User: The target is a bacterial MoaD/ThiS family protein.

Target sequence: MGKVRVKYLNVYSGLAGKKEEFVSFDDRITLKELLDRIMGSRKFRDSVLDQEGKLKPHVWILVNRERVADLARELGDGDTVVFSLPIVGG

Starting minibinder: PPPPLSRAEAREYRRLIREQERILDRLNELENDEPFDEAEHARLNRQWDRDRRKLARLAAKIIAAFEAAQ

Structure prediction before any mutation:
């Protein structure tokens, strides 16, 4: 049994309709499977994924503060997943 | 290529993101505390919404820059 925390920062809280949620899983969960569970609307899905099911370039997902682009990434109990935009220097 | 945000805008963006993360942690704590501090909870939700509106303007610039680069 495991649980991950999903944070919807910036514009993503409006798209998801919530600031955060917790997702429980029995054995294992990949980032792809997590995304499938949390896509509550066509609008949210279409805002973050392209037609091929890949993340759009401006959609950054952080797992424990590390950007992860590989949707096959396995998640663990206690992981924090954050929807973000690219961090731009200045 | 020019950055999507100016230096001042990038500092504000990072500050607002840190503030949103702080608000989430605090809201989570309040929802588990007894007695429930309803006034602080409402204040933090209002602050979240103010920050989100500021972030939306900066986010639009970032998104447009990435779309233009496609």
């Amino acid at each position: 049994m495991g649980k991950v925390r999903v944070k919807y920062l910036n514009v993503y809280s409006g798209l998801a309709g919530k600031k955060e949620e917790f997702v429980s899983f029995d054995d294992r969960i990949t980032l792809k499977e997590l995304l499938d569970r949390i896509m509550g609307s066509r609008k949210f899905r279409d805002s973050v994924l392209d037609q091929e099911g890949k993340l759009k370039p401006h959609v950054w997902i952080l797992v424990n503060r590390e950007r992860v682009a590989d949707l096959a990434r396995e998640l663990g109990d206690g992981d924090t997943v954050v929807f973000s935009l690219p961090i731009v220097g200045g | 290529p020019p950055p999507p945000l100016s230096r001042a805008e990038a500092r504000e963006y990072r500050r607002l993101i840190r503030e949103q993360e702080r608000i989430l942690d605090r809201l989570n704590e309040l929802e588990n505390d007894e007695p429930f501090d309803e006034a602080e909870h409402a204040r933090l939700n209002r602050q979240w919404d103010r920050d989100r509106r500021k972030l939306a303007r900066l986010a639009a610039k970032i998104i447009a820059a990435f779309e233009a680069a496609q």

Reply: All structures and binding effects here are computed rather than measured, and may be mistaken.

User: What do S6T, Q47E, W48F and F66L do together? Binder S6 and Q47 have no lasting contacts, W48 rests against target S13 and K19, and F66 against target P57, H58 and P86.

Reply: The variant underperforms the start in silico by a wide margin. F48 keeps the same partners, but L66 reaches only target H58. Losing ring contact with the prolines may hurt, though no edit is isolated.

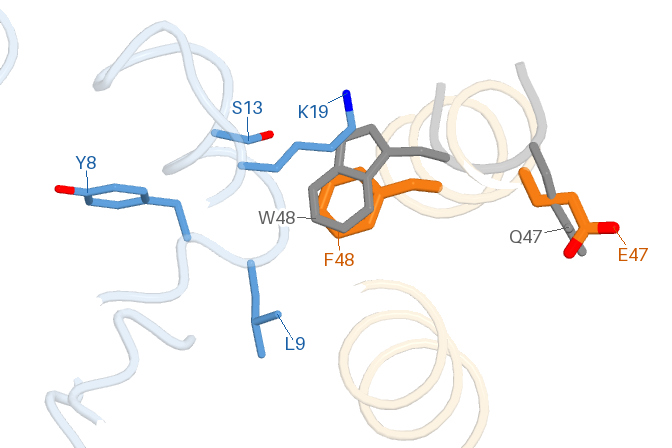
W48F and Q47E near target S13 and K19, with old side chains gray, new ones orange and target residues blue. Only one of the repeated predictions is pictured each time, with dashes for its possible hydrogen bonds; a bond that most other predictions lack is treated as absent in the text.

User: And N28L? The asparagine, in the first helix, only grazes target R5 and E20.

Reply: It underperforms badly in silico. No reliable binding pose emerges, and the old contacts don't explain why.

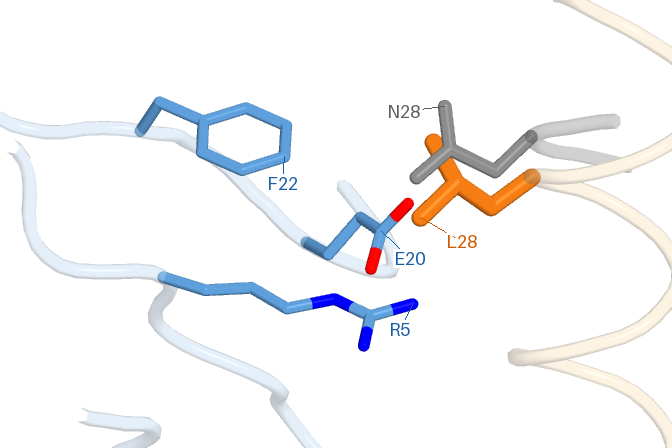
N28L with target R5, E20 and F22.

User: What about I63F, in the second helix, where isoleucine lies against target H58 and L85?

Reply: In silico it underperforms heavily, without a dependable pose. A rigid ring may be too bulky here.

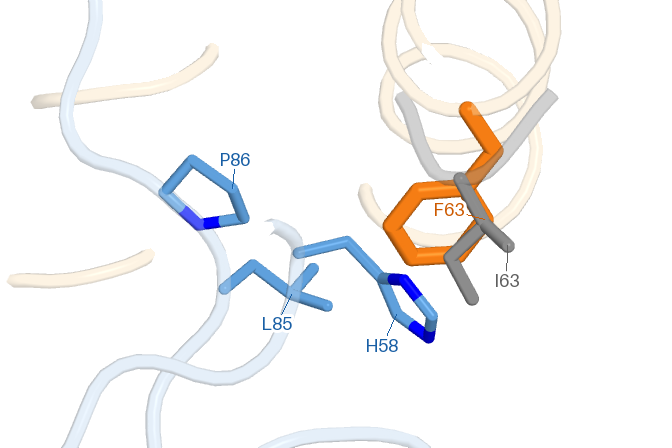
I63F with target H58, L85 and P86.

User: Binder A59 lightly brushes target N10, V11 and L85. How does A59S fare?

Reply: It outperforms the start in silico and becomes the current lead. The serine hydrogen-bonds to target N10, probably helping by supplying a polar partner with little added bulk.

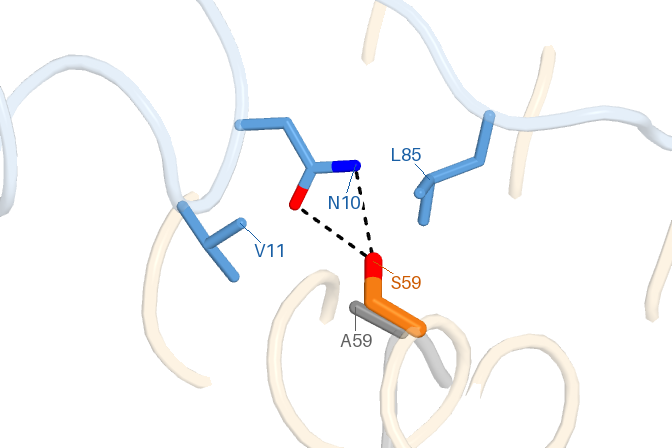
A59S with target N10, V11 and L85.

User: What of I17T, N28D, H41D and N45D? Binder I17 touches target L9 and N10, N28 and N45 hydrogen-bond to target E20 and K19 respectively, and H41 has no steady partner.

Reply: This set underperforms the current lead in silico. D28 and D45 form salt bridges with target R5 and K19, but D28 also sits near the like-charged E20, and T17 hardly reaches target L9. Repulsion and lost nonpolar contact may outweigh the new bridges.

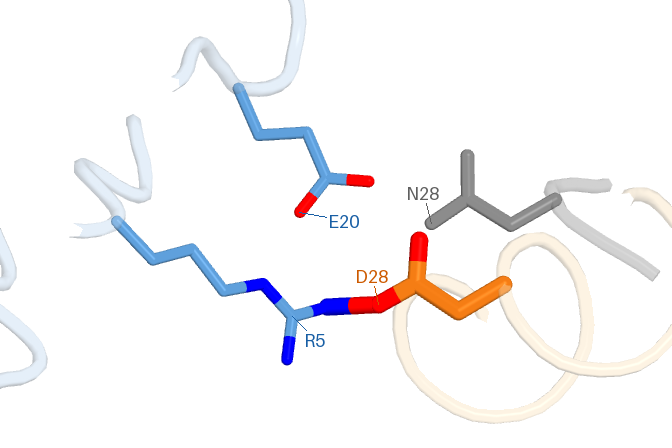
N28D with target R5 and E20.

User: Suppose we make R14K, I62V and I63A. Binder R14 skims target V88, I62 meets target L85 and P86, and I63 meets target H58.

Reply: The variant underperforms severely in silico and has no trustworthy pose. Shrinking both isoleucines plausibly removes hydrophobic support, though R14K could contribute.

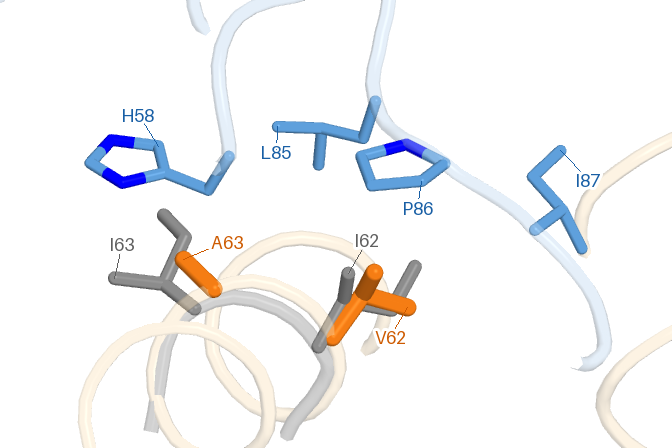
I62V and I63A overlaid on the earlier pose, with target H58, L85 and P86.

User: Binder Y13 hydrogen-bonds to target N10 and contacts I87. What happens with Y13I?

Reply: It falls far behind, underperforming in silico. Isoleucine still contacts target I87 but cannot make the hydrogen bond, suggesting that tyrosine's reach and hydroxyl matter.

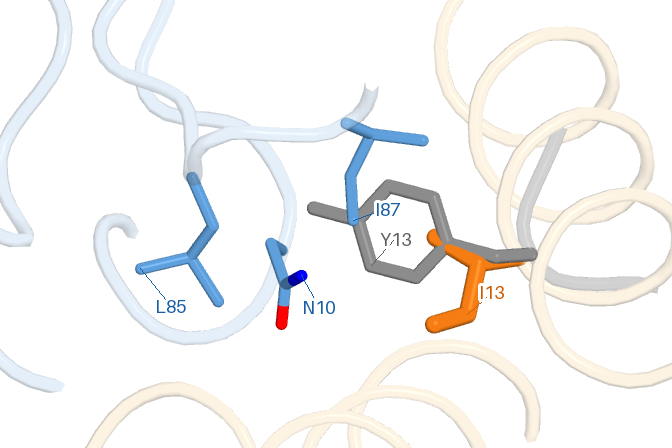
Y13I with target N10, L85 and I87.

User: How about F66Y, where the ring sits against target P57, H58 and P86?

Reply: It roughly matches the current lead in silico and is not kept. Tyrosine touches the same residues, so the hydroxyl seems merely tolerated.

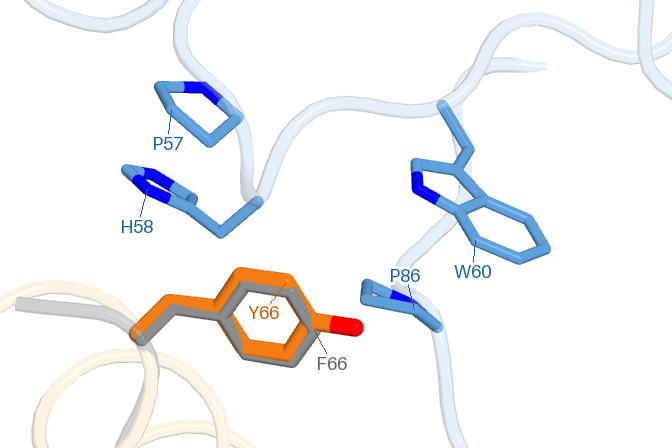
F66Y with target P57, H58 and P86.

User: Binder Q20 hydrogen-bonds to the backbone of target N10. What does Q20H change?

Reply: In silico, the variant underperforms by a long way. Histidine keeps that bond and touches target L9, but binder I17 and W48 both lose contact with L9. The ring may crowd out its neighbors.

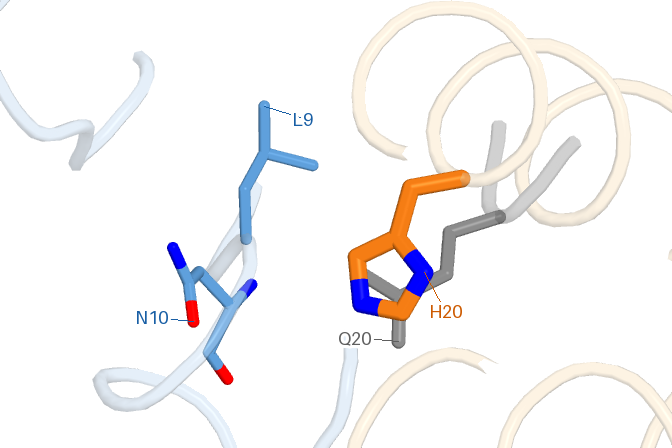
Q20H with target L9 and N10.

User: What if L27R, N28L and F66Y are combined? Binder L27 touches target K19, N28 hydrogen-bonds to target E20, and F66 meets target P57, H58 and P86.

Reply: Together they outperform in silico, and all carry forward into the current lead. L28 lies against target E20 and F22, R27 still touches K19 despite their like charges, and Y66 keeps its partners. Since F66Y alone is neutral, the gain probably involves the other edits. Yet N28L alone does poorly in the starting design, so its effect seems to depend on context.

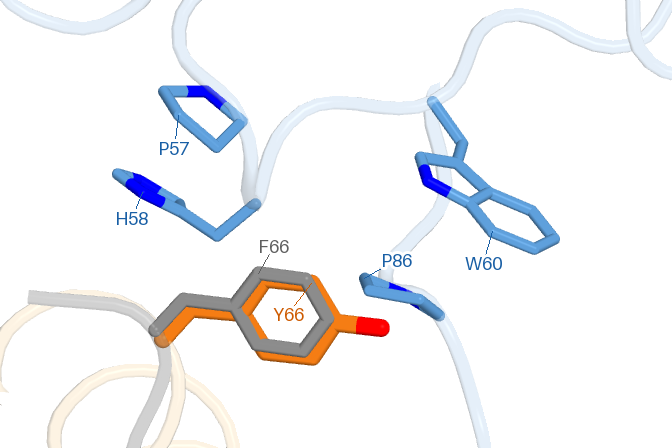
F66Y beside target P57, H58 and P86.

User: Consider Y13N, S59L and Y66V. Binder Y13 and S59 hydrogen-bond to target N10, Y13 also touches I87, and Y66 covers target P57, H58 and P86.

Reply: This variant strongly underperforms in silico. N13 bonds to the target's P86 backbone, L59 meets target V11 and L85, and V66 retains only P57. The lost bonds to N10 and the missing ring are all plausible causes.

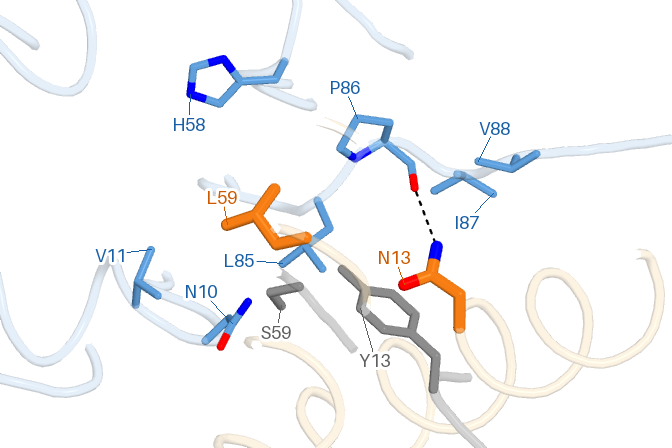
S59L and Y13N with target N10, V11, L85 and P86.

User: And I17K, where isoleucine leans on target L9?

Reply: It underperforms the current lead in silico. Lysine hydrogen-bonds to target S84, but binder W48 loses target L9 and binder Y13 loses its bond to N10. As I17T also hints, a nonpolar side chain seems to suit this spot.

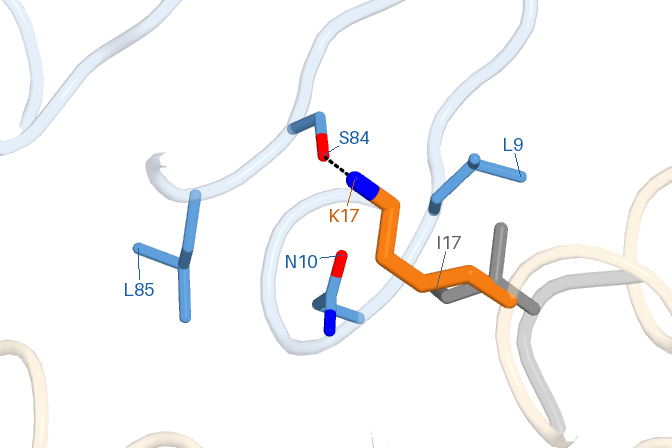
I17K with target L9, N10 and S84.

User: Binder R53 has no stable target contact. Does R53A matter?

Reply: The two designs are about level in silico, so the current lead stays. Alanine makes no contact either, consistent with a position outside the interface.

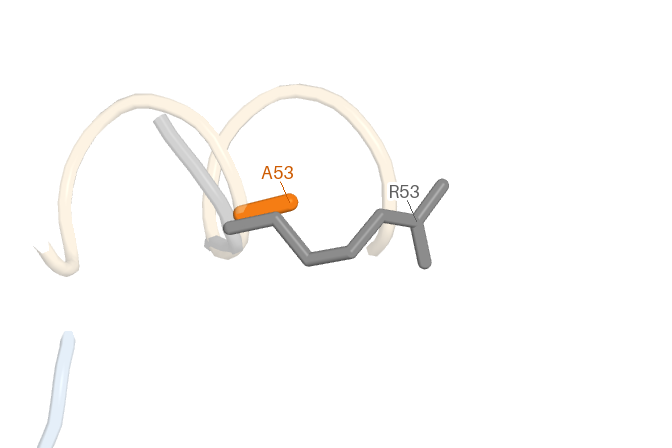
R53A, with no target residue close enough to draw.

User: What about L24K, D25Y, N45D and Q70W? Binder L24 nestles against target K7, K19 and E20, and D25 pairs with target R5. Binder N45 and Q70 just brush target K19 and P57, respectively.

Reply: They underperform drastically in silico, leaving no credible pose. Placing lysine among target lysines while removing a salt bridge could be responsible, but the effects can't be separated.

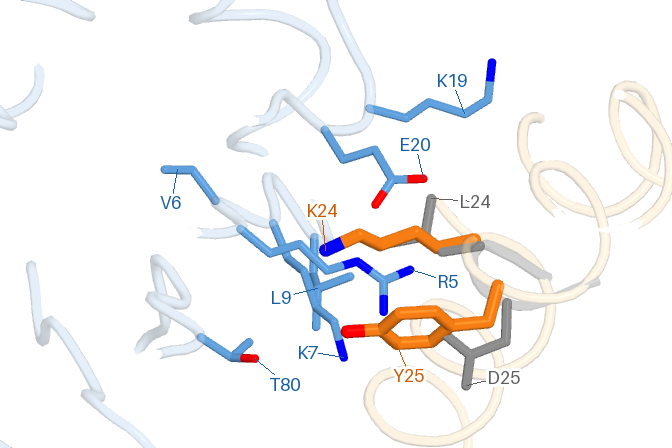
L24K and D25Y overlaid on the earlier pose, with target R5, K7, K19 and E20.

User: How do E21D, L24A and L28A fare? Binder E21 pairs with target K7 and touches L9, L24 contacts target K7, K19 and E20, and L28 contacts target E20 and F22.

Reply: In silico the trio underperforms sharply. D21 loses the salt bridge, A24 keeps only target K19, and A28 has no steady contact. The shorter side chains probably cannot reach across to the target's strands.

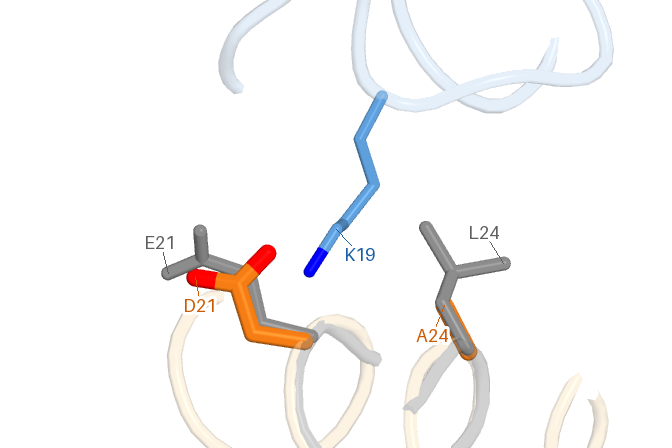
L24A and E21D near target K19, with the old binder laid onto the new pose.

User: Take Y13Q, R14P, E21R and I63V. Binder Y13 engages target N10 and I87, R14 skims target I87 through G89, E21 meets target K7 and L9, and I63 meets target H58 and L85.

Reply: The result underperforms greatly in silico, with no convincing pose. Reversing the charge facing target K7 and putting proline in the first helix are both suspects, as is losing the tyrosine.

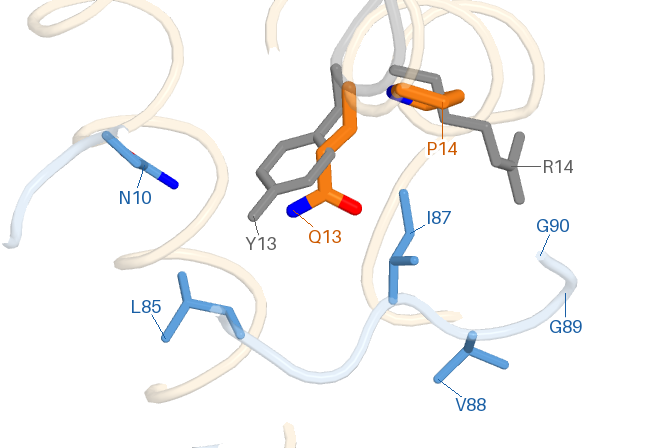
Y13Q and R14P overlaid on the earlier pose, with target N10, I87 and V88.

User: What about E19D, H41F, R52Q and R57P? Of these binder residues, only R52 touches the target, lightly, at N10, V11, S13 and G14.

Reply: This combination outperforms in silico and becomes the current lead. Q52 sits against target N10 and hydrogen-bonds to its backbone and to S13, while the other edited residues stay off the target. Glutamine's amide may suit this polar loop, but no variant tests it alone.

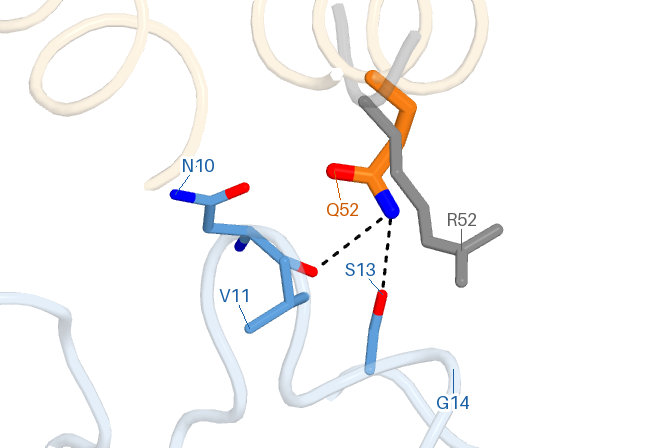
R52Q with target N10, V11, S13 and G14.

User: And L5I, Q20Y, Q52S and Y66M? Binder L5 touches target V88, both glutamines bond to the target's N10 backbone, Q52 also bonds to S13, and Y66 meets target P57, H58 and P86.

Reply: The variant underperforms markedly in silico, and its pose is unresolved. Replacing both amides and the aromatic ring may remove too much support, though no single edit can be blamed.

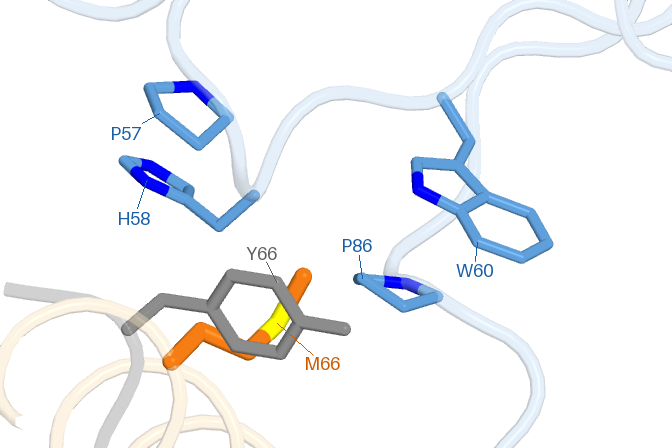
Y66M overlaid on the earlier pose, with target P57, H58 and P86.

User: Which design is best overall?

Reply: The current lead, carrying E19D, L27R, N28L, H41F, R52Q, R57P, A59S and F66Y. It far outperforms the start in silico, with a confidently predicted interface.

Final sequence: PPPPLSRAEAREYRRLIRDQERILDRRLELENDEPFDEAEFARLNRQWDRDQRKLAPLSAKIIAAYEAAQ

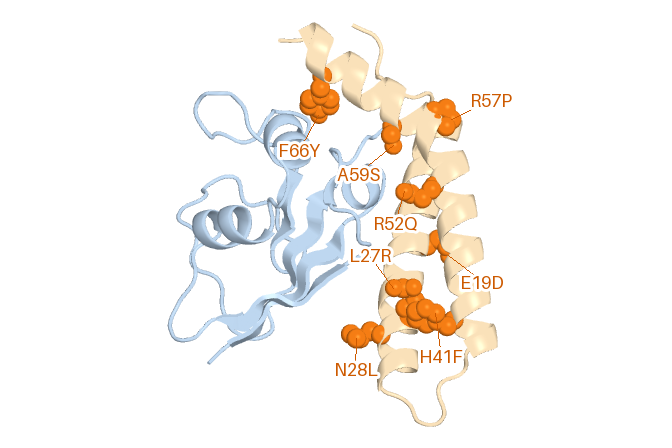
The final complex, with the target pale blue, the binder pale orange and side chains that differ from the start as orange spheres.

User: What does this target want from a binder?

Reply: The predictions favor compact polar partners around target N10: glutamine at binder positions 20 and 52, and serine at 59. Along the target's strands, they favor acidic E21 and D25 facing K7 and R5, beside leucine at 24 and, depending on context, 28.

Nonpolar contact supplies much of the rest: binder W48 near target L9 and K19, isoleucines at 62 and 63 against target L85, and phenylalanine or tyrosine at 66 against target P57, H58 and P86. Binder Y13 and I17 also appear worth keeping, although in the final model Y13 touches target V88 rather than N10, and I17 has no steady contact.

The predictions argue against rings at binder positions 20 and 63, isoleucine at 13 and lysine at 17. More tentatively, since those edits come in groups, they disfavor shortening the contacting side chains or placing positive charge opposite target K7.